Ranking antibody variants against UPF0122 protein DCF49_09685

The target is UPF0122 protein DCF49_09685 from Lachnospiraceae, or possibly one domain of it: MEKIVEQGLLYDFYGSLLTRHQQEIYEKVVYENLSLNEIAENEGISKQAVHDLVKRCTAIMRSYEEKLGMIRRFSRIRESAARLKKLASLDAVPDRMAQRLTEIAEEICADLES

The starting design is an antibody Fv: VH: EVQLVQSGAEVKKPGASVKVSCKASGYTFTSRFMHWVRQAPGQGLEWIGGIDPSRGNAFYRRKFQGRVTMTADTSTSTVYMELSSLRSEDTAVYYCARLLGQGLYAFDYWGQGTLVTVSS VL: DVQVTQSPSSLSASVGDRVTITCRSSQSLKLYYGFIPLSWYLHKPGKAPQLLIYEASRRASGVPDRFSGSGSGTDFTLTISSLQPEDFATYYCQQIVGGLATFGQGTKVEIK

Antibody residues carry H: (heavy) or L: (light) and are numbered sequentially along each chain; residues without a prefix belong to the target. All structures and binding outcomes are computed, and none is confirmed by measurement.

At the start, CDR-H2 faces Glu27, Tyr31 and Glu32, while CDR-H3 gathers around Asp12 and reaches toward Glu113. CDR-L1 lies across the helical stretches from Val5 to Leu9 and from Glu65 to Ser75, and CDR-L3 meets Ile4, Val5 and Val30. Each variant is made from, and compared with, the best design so far.

What is the verdict on L:Tyr32His?

Result: Predicted neutral, so tyrosine stays. In CDR-L1, tyrosine rests on Glu6 and Leu9, whereas histidine rests on Glu2 and Glu6, apparently an even trade.

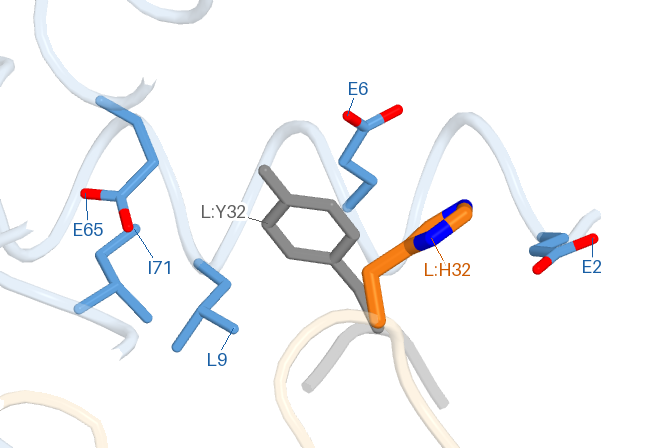
L:Tyr32His, with the old side chain gray, the new one orange, and target residues Glu2, Glu6, Leu9, Glu65 and Ile71 blue. Here and below, any dashes link polar atoms that lie close in one sampled model; the discussion ignores those that don't recur across predictions.

Is the H:Tyr105Arg variant predicted to bind the target more strongly?

Result: Yes, far more strongly, and the change is carried forward. The CDR-H3 tyrosine hydrogen-bonds to Asp12 and the Gly8 backbone. Arginine instead forms a salt bridge with Asp12, and this charge pairing probably drives the gain. H:Arg32 also picks up a hydrogen bond to the Glu113 backbone.

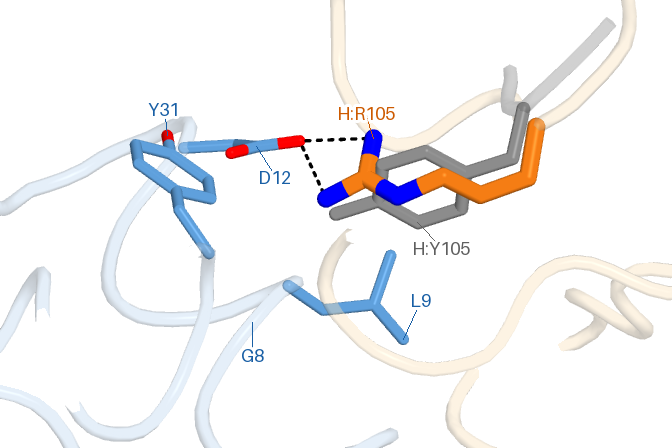
H:Tyr105Arg with Gly8, Leu9, Asp12 and Tyr31.

Does L:Phe35Ile sacrifice binding strength?

Result: Yes, predicted strength falls, so phenylalanine stays. Its ring in CDR-L1 spans Leu9, Phe13, Ile71 and Phe74, while isoleucine reaches only Leu9 and Phe74. This hydrophobic patch seems to need a broader side chain.

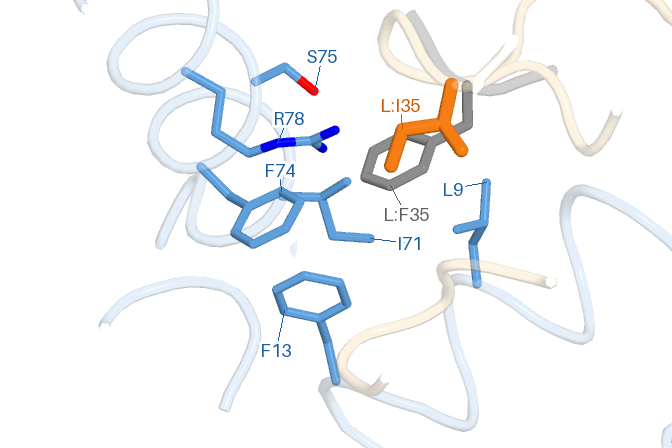
L:Phe35Ile with Leu9, Phe13, Ile71 and Phe74.

What is the verdict on H:Gly101Arg?

Result: Predicted detrimental, and the change is dropped. The CDR-H3 glycine only grazes Glu113. Arginine lies against it, but neighboring H:Gln102 loses contact with Phe74 and Glu113, suggesting that the added bulk disturbs the loop.

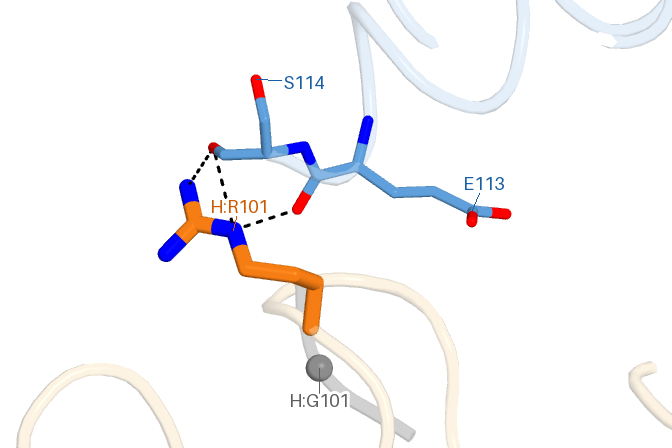
H:Gly101Arg with Glu113 and Ser114.

Is the L:Tyr54Ala variant predicted to bind more strongly?

Result: No, it appears comparable, and tyrosine stays. This framework residue hydrogen-bonds to Glu113, while alanine makes no lasting contact. The bond seems to contribute little.

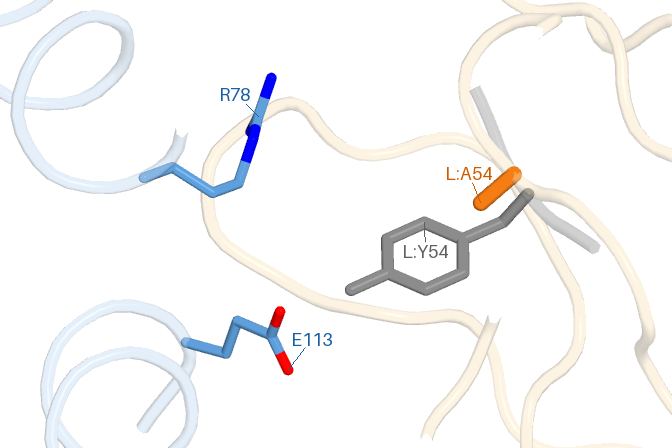
L:Tyr54Ala with Arg78 and Glu113.

Does L:Lys30Phe sacrifice binding strength?

Result: No, predicted strength is preserved, though the change is not kept. The CDR-L1 lysine leans on Glu2, and phenylalanine merely brushes Met1. Neither contact at the target's N-terminus appears decisive.

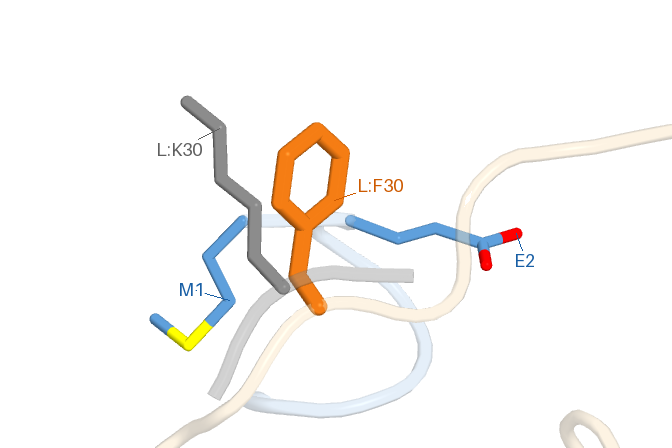
L:Lys30Phe with Met1 and Glu2.

What is the verdict on H:Arg55Ser?

Result: Predicted strongly detrimental, so arginine stays. From CDR-H2, it forms a salt bridge with Glu27 and a hydrogen bond to Gln23, despite lying near the like-charged Arg20. Serine still hydrogen-bonds to Glu27, but a short, neutral side chain seems a poor substitute for the charge pair.

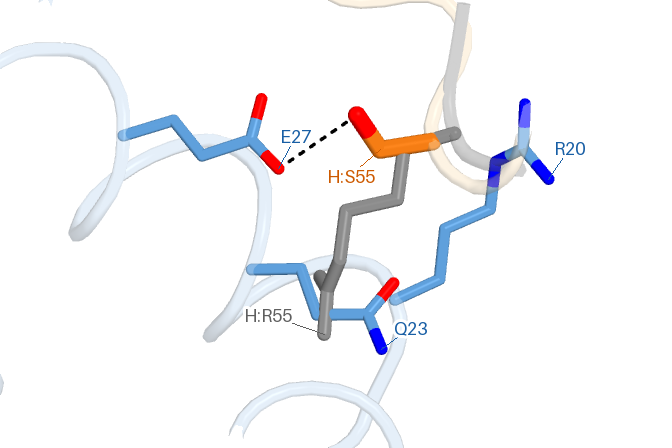
H:Arg55Ser with Arg20, Gln23 and Glu27, the old binder superimposed on the new pose.

Is the L:Tyr32Val variant predicted to bind more strongly?

Result: Yes, it appears to, and it becomes the best design so far. Tyrosine at this stage touches Val5 and Glu6; valine keeps these and adds Leu9. Its compact, branched shape may fit the helix more snugly than a tyrosine or histidine ring.

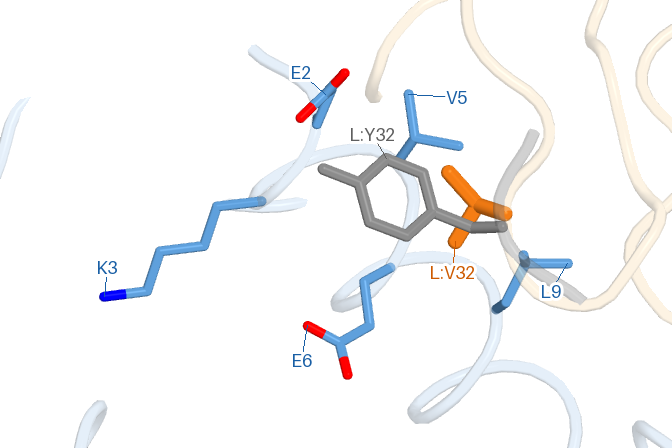
L:Tyr32Val with Glu2, Val5, Glu6 and Leu9.

Does L:Val32Leu sacrifice binding strength?

Result: Yes, predicted strength is sacrificed, so valine stays. Leucine gives up Val5, Glu6 and Leu9 for Met1, and neighboring L:Tyr33 loses its hold on Glu6. Both side chains are hydrophobic, so shape is the likely difference.

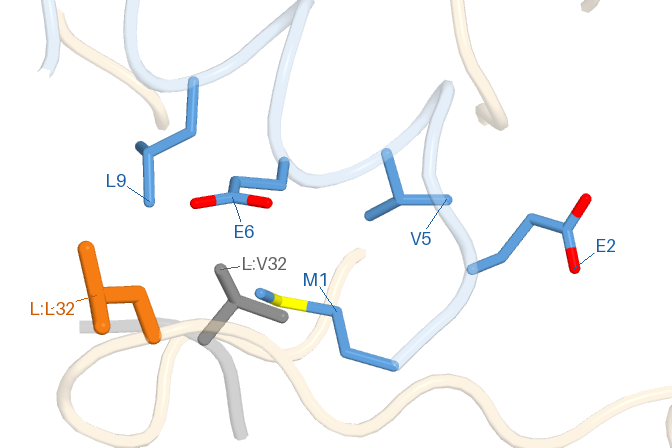
L:Val32Leu with Met1, Val5, Glu6 and Leu9.

What is the verdict on H:Arg55Leu?

Result: Predicted strongly detrimental, and the change is dropped. The Glu27 salt bridge disappears, leucine finds no stable partner, and the antibody shifts on the target. H:Arg62 also loses its salt bridge with Glu38. Hydrophobic bulk apparently cannot replace the charge.

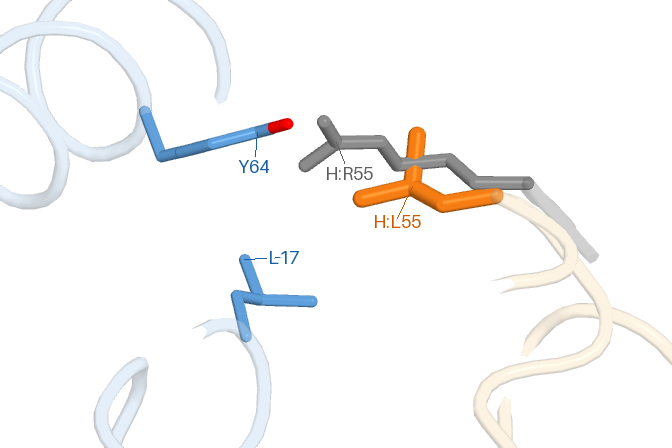
H:Arg55Leu with Leu17 and Tyr64, the old binder superimposed on the new pose.

Is H:Arg55Ser, now alongside L:Val32, predicted to strengthen binding?

Result: No, it appears far weaker, and arginine stays. This time serine makes no persistent contact in place of the Glu27 salt bridge, which again points to the value of that charge pair.

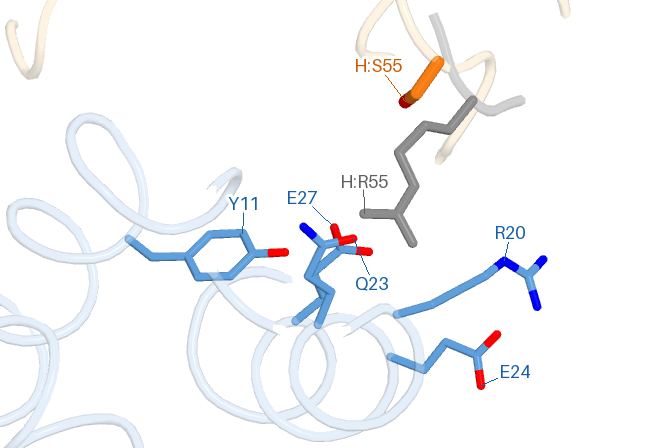
H:Arg55Ser with Arg20, Gln23, Glu24 and Glu27.

Does L:Ile96Met sacrifice binding strength?

Result: No, predicted strength is preserved, and isoleucine stays. Neither side chain at this CDR-L3 position engages the target consistently, which fits the neutral outcome.

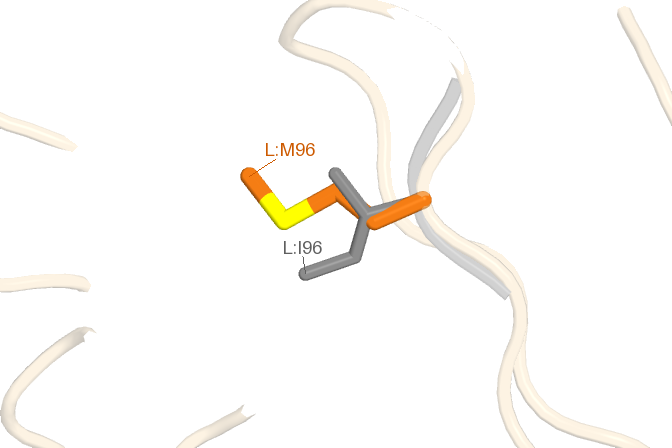
L:Ile96Met, with no target residue close enough to draw.

What is the verdict on H:Gly101Glu together with L:Gln27Ile?

Result: Predicted detrimental, and neither is kept. Glutamate loses glycine's faint contact with Glu113, and H:Arg32 loses its bond to that residue's backbone. In CDR-L1, glutamine's contact with Met1 gives way to isoleucine skimming Glu2. Repulsion from Glu113 is plausible, but the effects of the two changes cannot be separated.

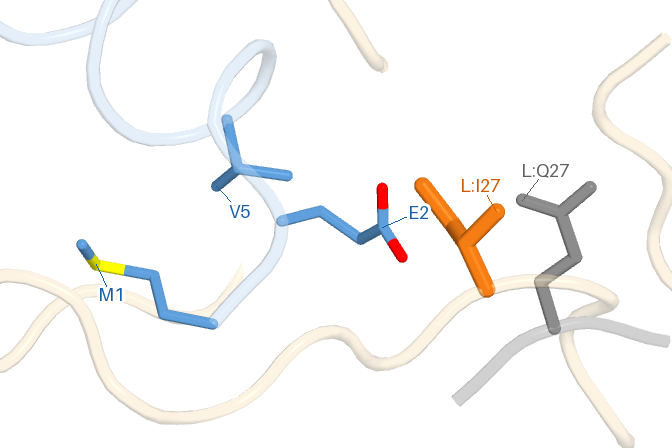
L:Gln27Ile with Met1, Glu2 and Val5.

Is the variant with L:Ser61Leu and L:Gly98Leu predicted to bind more strongly?

Result: No, it appears far weaker, and both changes are dropped. In CDR-L2, leucine cannot keep serine's hydrogen bond to Glu106. In CDR-L3, glycine sits lightly by Ile4, Val30 and Asn33; leucine presses on Ile4, while the L:Val97 backbone loses its bond to Asn33. Lost polar contacts or crowding could be responsible, and neither change is tested alone.

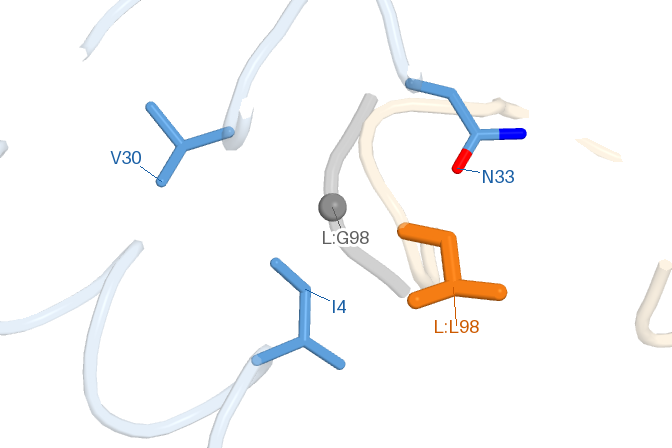
L:Gly98Leu with Ile4, Val30 and Asn33.

Does L:Phe35Val sacrifice binding strength?

Result: Yes, predicted strength falls sharply, so phenylalanine stays. The ring here covers Leu9, Phe13, Ile71 and Arg78, while valine retains only Leu9. The L:Tyr33 backbone also loses its bond to Ser75. As with isoleucine, a smaller side chain seems to leave the patch underfilled.

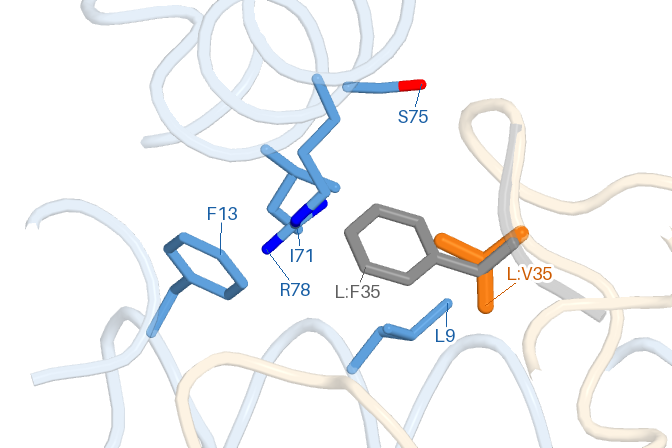
L:Phe35Val with Leu9, Phe13, Ile71 and Arg78.

What is the verdict on H:Asn57Arg together with H:Gln102Ile?

Result: Predicted beneficial, and both are kept. In CDR-H2, asparagine's hydrogen bond to Glu27 gives way to arginine's salt bridges with Glu27 and Glu32 and contact with Tyr31, although the like-charged Lys28 is near. In CDR-H3, glutamine touches Phe74, Leu112 and Glu113, whereas isoleucine settles against Asp12 and Phe13. Charge pairing, hydrophobic contact or both may supply the gain.

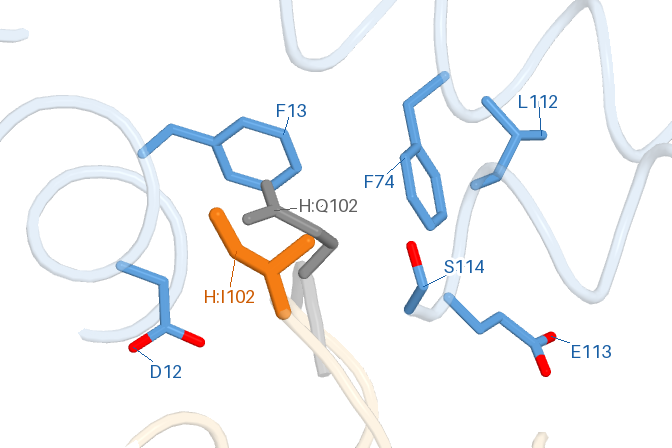
H:Gln102Ile with Asp12, Phe13, Phe74, Leu112 and Glu113.

The best design overall carries H:Asn57Arg, H:Gln102Ile, H:Tyr105Arg and L:Tyr32Val. It is predicted to bind far more strongly than the start, with a confidently modelled interface.

Its sequence is: VH: EVQLVQSGAEVKKPGASVKVSCKASGYTFTSRFMHWVRQAPGQGLEWIGGIDPSRGRAFYRRKFQGRVTMTADTSTSTVYMELSSLRSEDTAVYYCARLLGIGLRAFDYWGQGTLVTVSS VL: DVQVTQSPSSLSASVGDRVTITCRSSQSLKLVYGFIPLSWYLHKPGKAPQLLIYEASRRASGVPDRFSGSGSGTDFTLTISSLQPEDFATYYCQQIVGGLATFGQGTKVEIK

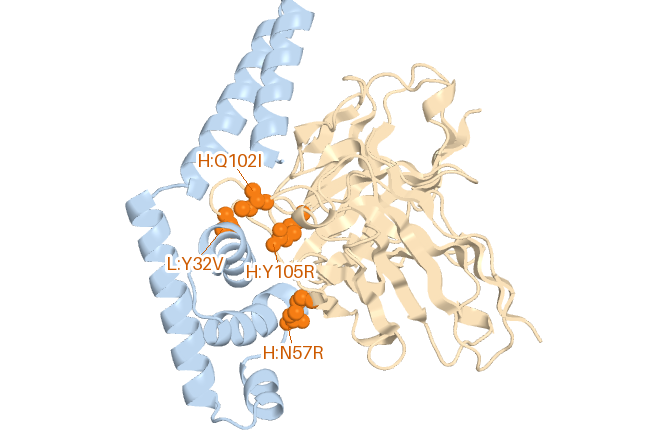
The whole complex, with the target pale blue, the antibody pale orange and the side chains that differ from the start as orange spheres.

What does this target want from a binder? The predictions favor positive charge against its acidic helix residues, above all H:Arg105 at Asp12 and H:Arg55 at Glu27. They also favor hydrophobic side chains of matching shape: the broad ring of L:Phe35 over Leu9 and Ile71, and compact L:Val32 against Val5, Glu6 and Leu9. H:Arg57 and H:Ile102 are favored as a pair.

The predictions argue against replacing H:Arg55 with an uncharged residue, shrinking L:Phe35, swapping L:Val32 for leucine, putting a long charged side chain in place of H:Gly101, or changing L:Ser61 and L:Gly98 to leucine together.